Student: Which surface of the target, the molybdenum cofactor biosynthesis protein MoaE from Actinomycetes, does this 75-residue minibinder cover?

Target: MNLVERSEVTETTLDTASLRAAVTAADAGAVVVFEGVVRDHDPEATGQVTGLEYTAHPDATTFLREIIAEANTEVHNELDHGPLPVRVVAAHRIGHLEVGDTALFVAVSAAHRQEAFAVCSNVVEEIKARVPIWKLQFGAEGSTWVGI

Starting binder: MNSAEDFFKVVFTLVLGREVKNVRIEPLNDGTLFRVIIDGELYLLEIEKKKIGPYWFKLRNLKTGRRKRFILEKQ

The predicted pose of the binder on its target:
Amino acid sequence: MNLVERSEVTETTLDTASLRAAVTAADAGAVVVFEGVVRDHDPEATGQVTGLEYTAHPDATTFLREIIAEANTEVHNELDHGPLPVRVVAAHRIGHLEVGDTALFVAVSAAHRQEAFAVCSNVVEEIKARVPIWKLQFGAEGSTWVGI
Amino acid sequence: MNSAEDFFKVVFTLVLGREVKNVRIEPLNDGTLFRVIIDGELYLLEIEKKKIGPYWFKLRNLKTGRRKRFILEKQ
Repeated sequence: MNLVERSEVTETTLDTASLRAAVTAADAGAVVVFEGVVRDHDPEATGQVTGLEYTAHPDATTFLREIIAEANTEVHNELDHGPLPVRVVAAHRIGHLEVGDTALFVAVSAAHRQEAFAVCSNVVEEIKARVPIWKLQFGAEGSTWVGI
Repeated sequence: MNSAEDFFKVVFTLVLGREVKNVRIEPLNDGTLFRVIIDGELYLLEIEKKKIGPYWFKLRNLKTGRRKRFILEKQ
């Protein structure tokens, strides 16, 4: 069975074209992509934010890899006759991001659309539940550390 | 490696703008107020939990009175 697994937590801009290409195959009739994009957000922050960072526990890459591997296993276990090819890639960017930057990219290819949608949805939910990555927003409220 | 203290070393490094090497966190109530020691300096950490939306945090240096406010949102 052709299992394509690619998982990455990185401080650099995600190469979404390369990630998308990694799931392309002649036996894959469907591709589903999820992008988590940094949006202009948080009217409650009232413009006091001076920094926006995505931070990750050091083990985040390991958790991500495990989710991707489990997603492929679950698809094979649910199929009645012979595995259909499913290919999954995921990357999460951390560090300093700007509005409009892609923070999370997930691509899934499968023979048919139902599997591609189902696997992509499950992977995204598992990433949000299990991968220890946080968006941190911070700034000065009345004061910052002492200026020189 | 997976302790809250290890995670908050990363968070406080970013919030304070300097490397944080040691963090000890002691709850002062049932989950919204903590005494925090960051590299030997005493802080108070307050969590403002909301029904909807991200958690708001206020970190106050008890010696200097300086405060930082930040939001953590699980991704």

Tutor: It covers an exposed strand, target Ile133 to Phe138, and nearby loops. The binder's fifth strand pairs with it backbone to backbone, while the binder's helix rests against target Trp134 and Leu136. Every structure and binding effect here is computed, not measured. Each mutant is compared with the template, the best design so far.

Student: What happens with Asn2→Leu, Arg67→Lys, Leu72→Asn and Glu73→Lys together?

Tutor: The predicted effect is negative, and the mutant cannot be placed reliably. In the template, binder Leu72 lies against target Trp134 and Leu136, and binder Glu73 forms a salt bridge with target Lys135. Making one polar and reversing the other's charge probably matters more than changing the two peripheral residues, though no mutation is isolated.

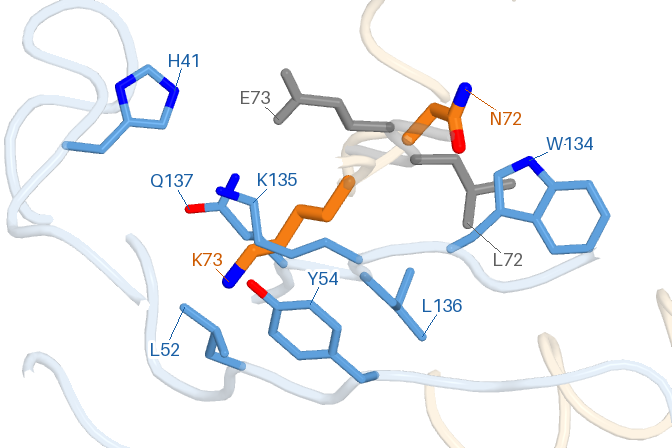
Leu72→Asn and Glu73→Lys, overlaid on the earlier pose near target Trp134, Lys135 and Leu136, with old side chains gray, new ones orange and target residues blue. In every panel, a dashed line is a polar contact in that particular model; the description keeps to bonds found in a majority of the models.

Student: And Ile71→Lys?

Tutor: The calculation disfavors it. Binder Ile71 shares a backbone hydrogen bond with target Gln137, whereas the mutant has no dependable docking position. Lysine could make the same bond, so the cost may lie in losing a branched, hydrophobic side chain that suits a strand.

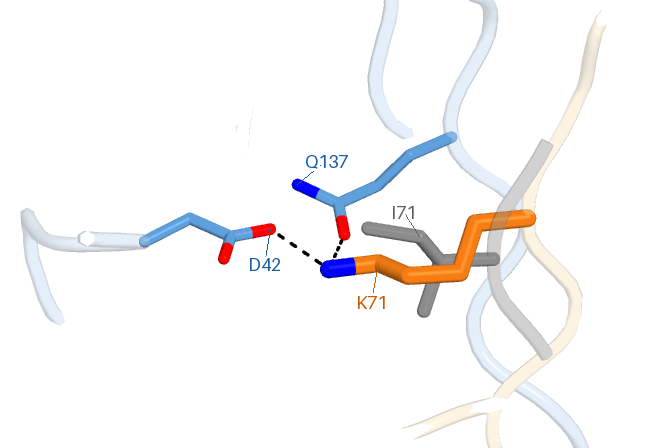
Ile71→Lys beside target Asp42 and Gln137.

Student: What about Arg66→Val, earlier in that strand?

Tutor: Predicted binding is essentially unchanged. Binder Arg66 only grazes target Ser143 and Trp145, and valine makes no lasting contact, so there seems little to lose. The template stays.

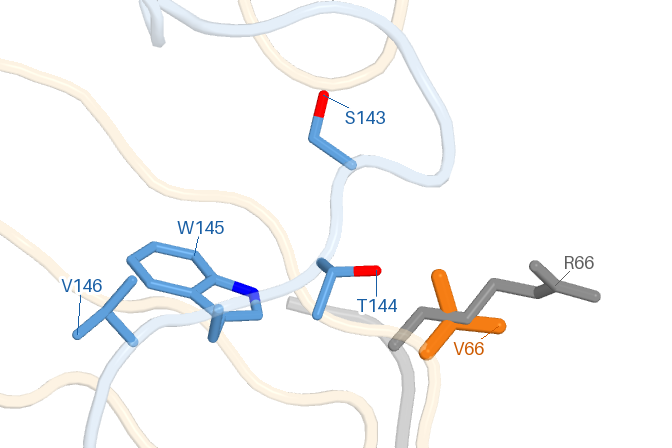
Arg66→Val near target Ser143 and Trp145.

Student: How does Glu73→Arg fare?

Tutor: It is expected to reduce affinity. Binder Glu73 pairs with target Lys135 through both backbone and charge. Arginine would put two positive charges together, which may be why the mutant finds no convincing placement.

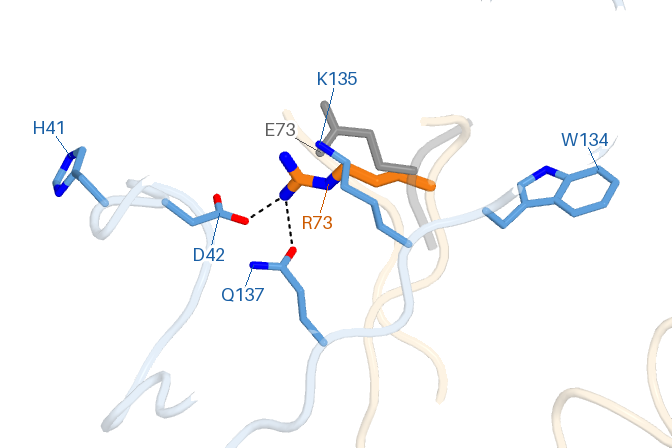
Glu73→Arg near target Trp134, Lys135 and Gln137.

Student: What does Lys68→Trp do?

Tutor: It is predicted to boost binding greatly. On the fifth strand, the lysine leans on target Trp145, while tryptophan lies against target Glu141. Elsewhere, binder Leu14 and Val15 gain contact with target Phe138, and binder Tyr55 with target Trp134. The large ring may help seat the whole binder more snugly. This mutant becomes the template.

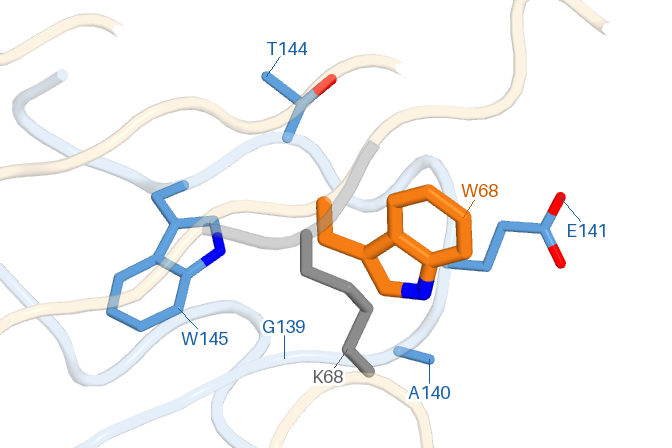
Lys68→Trp with target Glu141 and Trp145.

Student: Suppose Trp68→Gly, Phe70→Trp, Ile71→Leu and Leu72→Tyr come together?

Tutor: The predicted effect is strongly negative, with no trustworthy bound arrangement. Glycine removes the binder's new ring. Binder Phe70 and Leu72, which cover target Leu136 and its aromatic neighbors, both grow, and binder Ile71, now against target Ala45 and Trp145, changes shape. Any of these could spoil the fit.

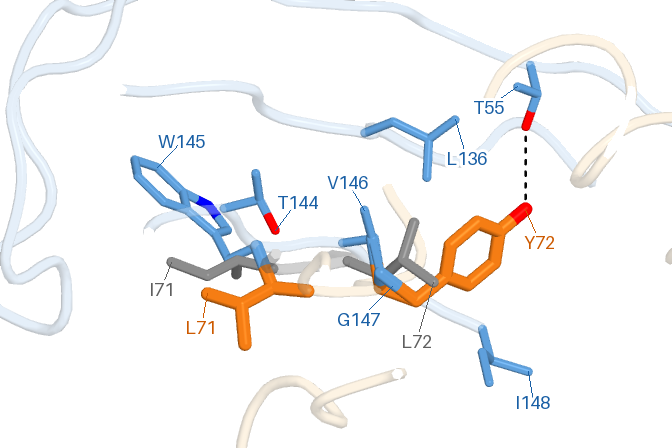
Ile71→Leu and Leu72→Tyr near target Leu136 and Trp145.

Student: And Gln75→Tyr, at the binder's tip?

Tutor: That is heavily disfavored by the calculation. The glutamine nestles among target Tyr54, Ile133, Trp134 and Lys135, its backbone hydrogen-bonding to Lys128 and Ile133. The mutant's position is unresolved, perhaps because a rigid ring is too bulky for this niche.

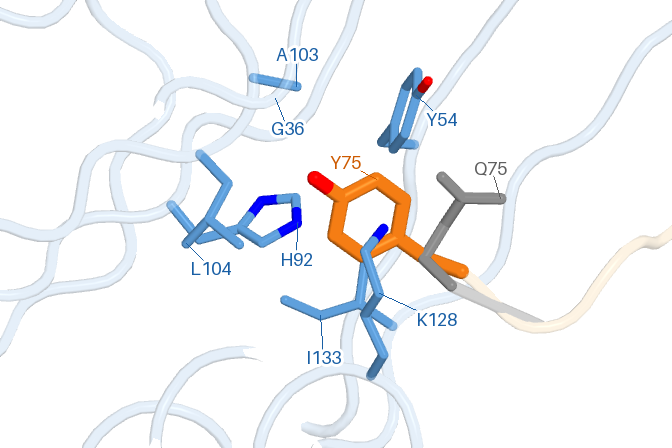
Gln75→Tyr among target Tyr54, Lys128 and Ile133.

Student: What about Trp56→Tyr, on the fourth strand?

Tutor: The predicted effect is neutral. Tryptophan touches target Glu44, Trp145 and Ile148; tyrosine keeps only Glu44 but adds a hydrogen bond to it. Binder Phe7 gains packing while binder Arg69 loses hydrogen bonds, so the changes may cancel. The template keeps tryptophan.

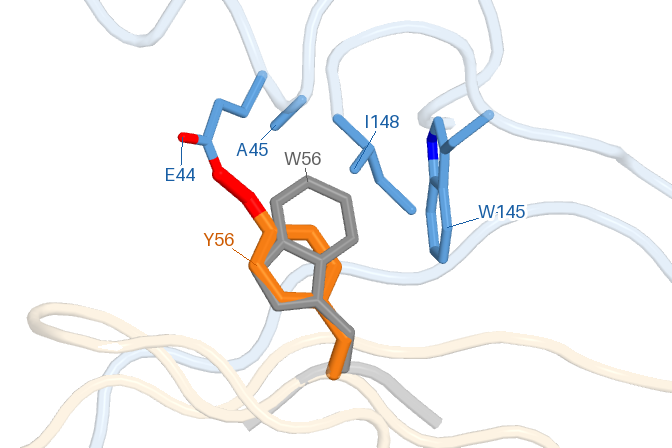
Trp56→Tyr with target Glu44, Trp145 and Ile148.

Student: How about Gln75→Ile?

Tutor: Expected affinity holds about level, so the template stands. Isoleucine touches the same four target residues and keeps the backbone bond to Ile133, though not the one to Lys128. Set beside tyrosine, this suggests that shape matters more here than polarity.

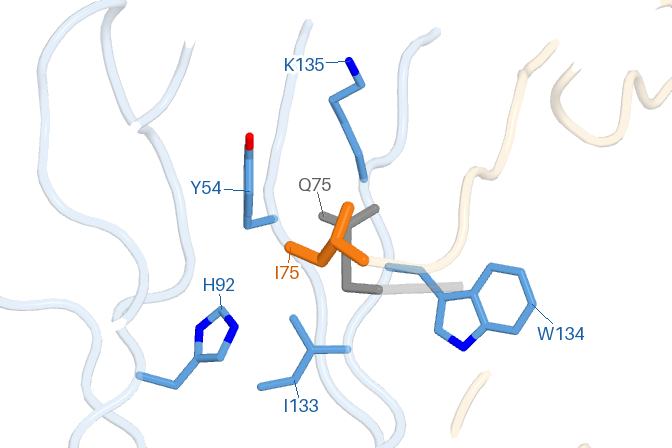
Gln75→Ile among target Tyr54, Ile133, Trp134 and Lys135.

Student: And Lys51→Arg, in a binder loop?

Tutor: The calculation has no real preference, and lysine stays. Either side chain forms a salt bridge with target Glu44, as befits a swap that preserves charge.

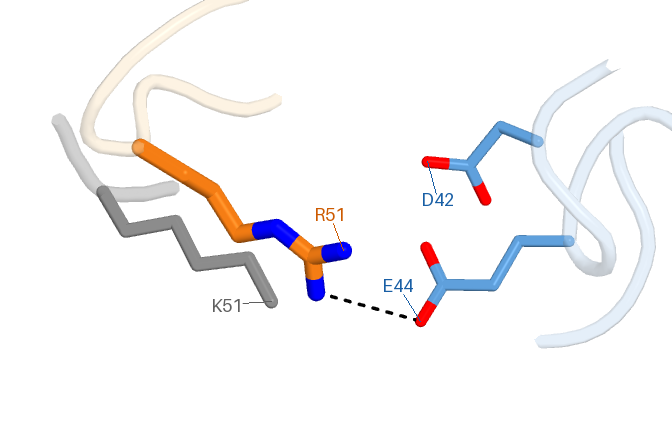
Lys51→Arg near target Asp42 and Glu44.

Student: What comes of Ile71→Val?

Tutor: It is predicted to diminish binding sharply. Valine retains the backbone bond to target Gln137 and the contact with Trp145, but no longer reaches Ala45. Isoleucine's extra carbon may fill a gap, although that is a small visible difference for so large an effect.

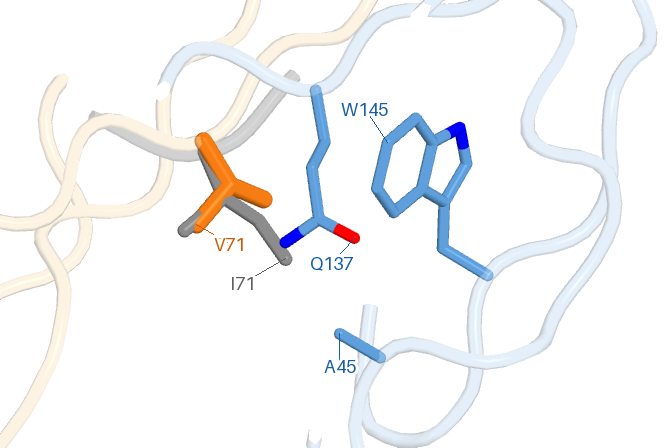
Ile71→Val with target Ala45, Gln137 and Trp145.

Student: And Leu14→Lys, on the helix?

Tutor: Predicted binding hardly moves, and the template is retained. Lysine's long hydrocarbon stem preserves leucine's contacts with target Glu53, Leu136 and Phe138, and the residue adds contact with Thr55 and a salt bridge to Glu53. The cost of partly burying a charge may offset those gains.

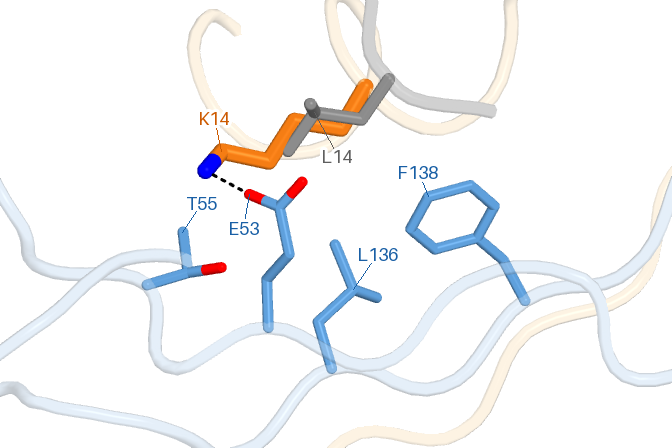
Leu14→Lys with target Glu53, Thr55, Leu136 and Phe138.

Student: What does Arg69→Gln change?

Tutor: Very little in expected affinity, so arginine remains. Glutamine still touches target Trp145 and hydrogen-bonds to the backbone of Ser143. The lost contact with target Ile148 and backbone bond to Gly139 appear dispensable.

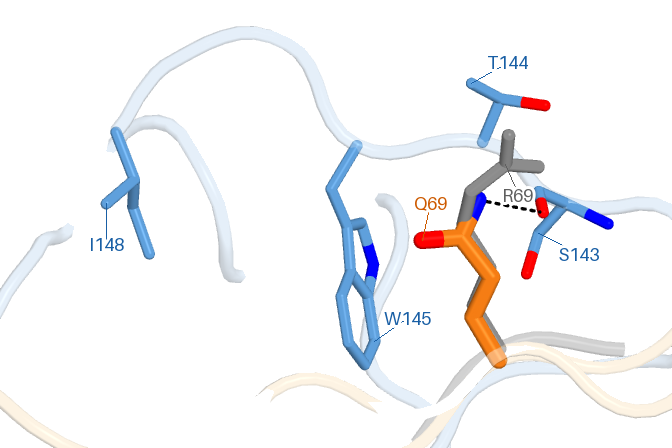
Arg69→Gln near target Ser143, Trp145 and Ile148.

Student: How does Lys74→Val come out?

Tutor: The calculation strongly disfavors it. Both side chains touch target Trp134, but only lysine can donate hydrogen bonds to the backbone of target Lys128 and Val131, which probably anchors this end of the strand. Binder Tyr55 also loses its contact with target Trp134.

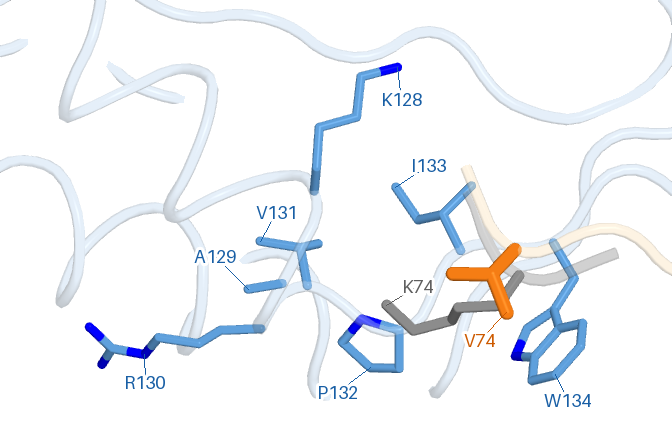
Lys74→Val with target Lys128, Val131 and Trp134.

Student: And Phe70→Val?

Tutor: Expect affinity to be greatly reduced. Binder Phe70 spans target Leu136 and Phe138, and with valine no reliable complex emerges. The smaller side chain likely leaves that hydrophobic patch poorly covered.

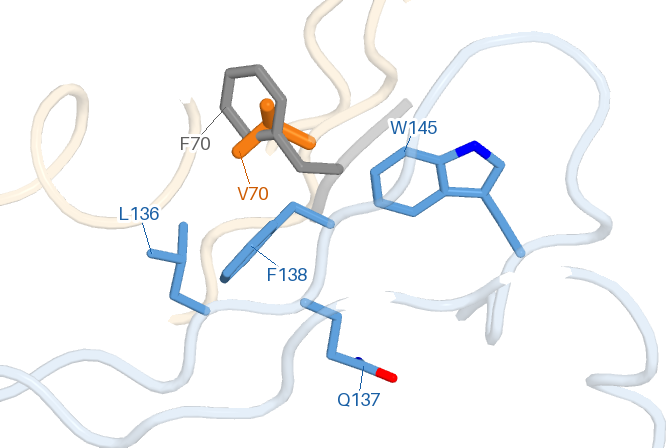
Phe70→Val beside target Leu136 and Phe138.

Student: What about Asp6→Lys, on the helix?

Tutor: The predicted effect is positive. Aspartate has no stable partner, whereas lysine lies along target His57 and Pro58. Binder Ser3 gains hydrogen bonds to target His57, and binder Phe7 reaches target Ala56, though binder Arg69 loses a backbone bond. Removing a negative charge near target Asp59 may also help. Lys6 joins Trp68 in the template.

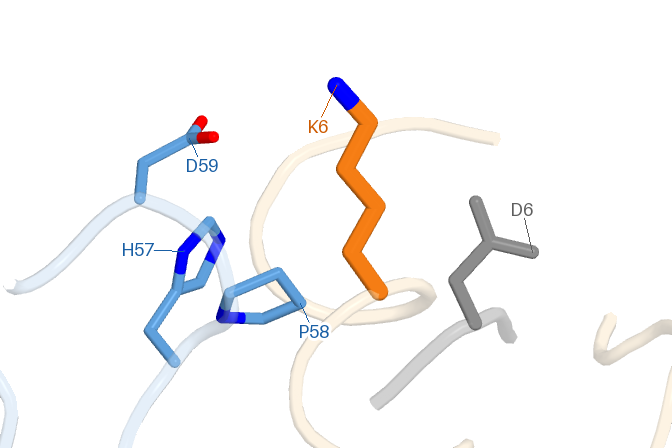
Asp6→Lys with target His57, Pro58 and Asp59.

Student: And Tyr55→Phe, on the fourth strand?

Tutor: The calculation rates the two about equally, and tyrosine stays. Both rings rest on target Trp134, so the hydroxyl seems unimportant.

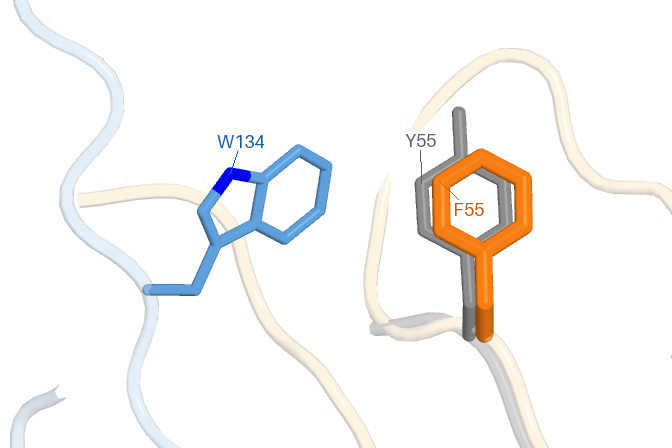
Tyr55→Phe beside target Trp134.

Student: What if Leu14→Lys, Arg66→Lys, Arg67→Thr and Gln75→Ile are combined?

Tutor: Together they are expected to enhance affinity, and all four enter the template. Binder Lys14 again forms a salt bridge with target Glu53. Binder Lys66 touches target Glu141 without the bridge that arginine makes in the preceding template, binder Thr67 keeps the backbone bond to target Gly142, and binder Ile75 occupies the niche at the tip. Binder Lys6 also gains a salt bridge with target Asp59. The mutations at 14 and 75 are each neutral alone on an earlier template, so no single change can take the credit.

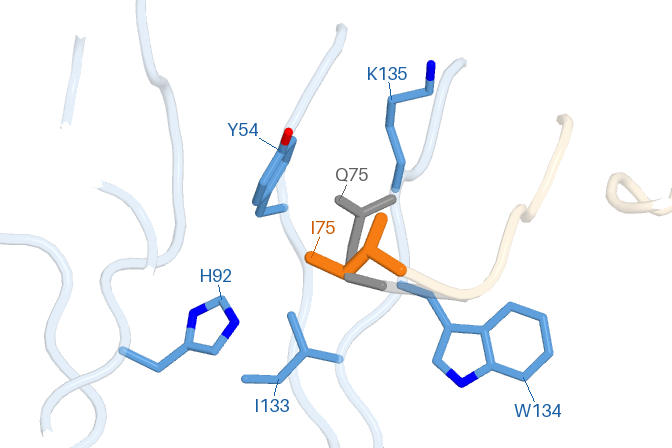
Gln75→Ile in the combined mutant, among target Tyr54, Ile133 and Lys135.

Student: And Ser3→Gly, Val10→Phe, Lys66→Arg and Lys74→Val together?

Tutor: That set is predicted to diminish binding severely. Glycine loses the hydrogen bonds to target His57, phenylalanine keeps target Thr55 but loses Pro58, and valine gives up the bonds to target Lys128 and Val131. Arginine restores the salt bridge to target Glu141, but binder Lys6 loses its own to target Asp59. Lys74→Val is a likely contributor, being strongly disfavored alone.

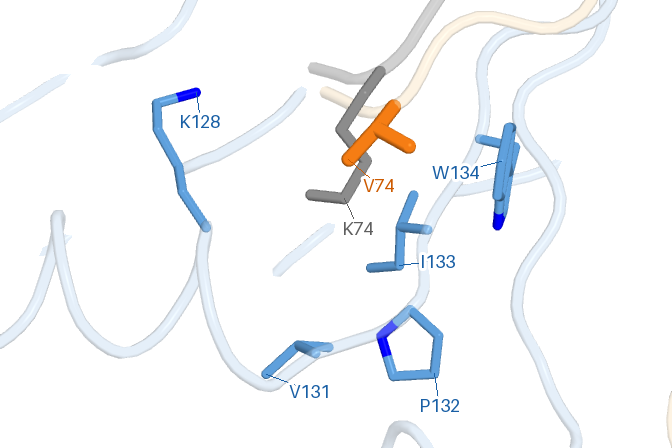
Lys74→Val in the combined mutant, near target Lys128, Val131 and Trp134.

Student: Which design ranks best overall?

Tutor: The template carrying Asp6→Lys, Leu14→Lys, Arg66→Lys, Arg67→Thr, Lys68→Trp and Gln75→Ile. It is predicted to bind far better than the start, with a confidently modelled interface.

Its sequence: MNSAEKFFKVVFTKVLGREVKNVRIEPLNDGTLFRVIIDGELYLLEIEKKKIGPYWFKLRNLKTGKTWRFILEKI

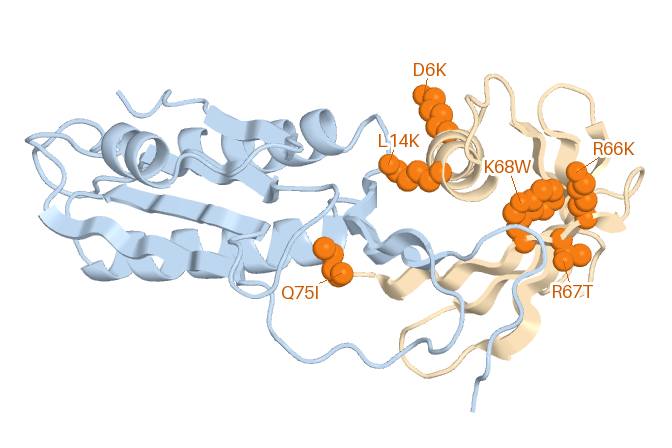
The whole final complex, with the target pale blue, the binder pale orange and side chains that differ from the start as orange spheres.

Student: So what does this target want from a binder?

Tutor: The predictions favor a strand paired with target Ile133, Lys135 and Gln137, carrying closely fitted hydrophobic side chains: binder Trp68 against target Glu141, binder Phe70 and Leu72 around target Leu136, and binder Ile71 reaching target Ala45 and Trp145. They also favor an acid at binder 73, facing target Lys135, and lysine at binder 74 to bond with the target's backbone. On the helix, lysine at 6 suits the target's His57 to Asp59 loop. Binder positions 14, 51, 55, 56, 66 and 69 tolerate the single substitutions tried. The calculations argue against shrinking binder 70 or 71, placing a positive charge at 71 or 73, and putting valine at 74 or a bulky ring at 75.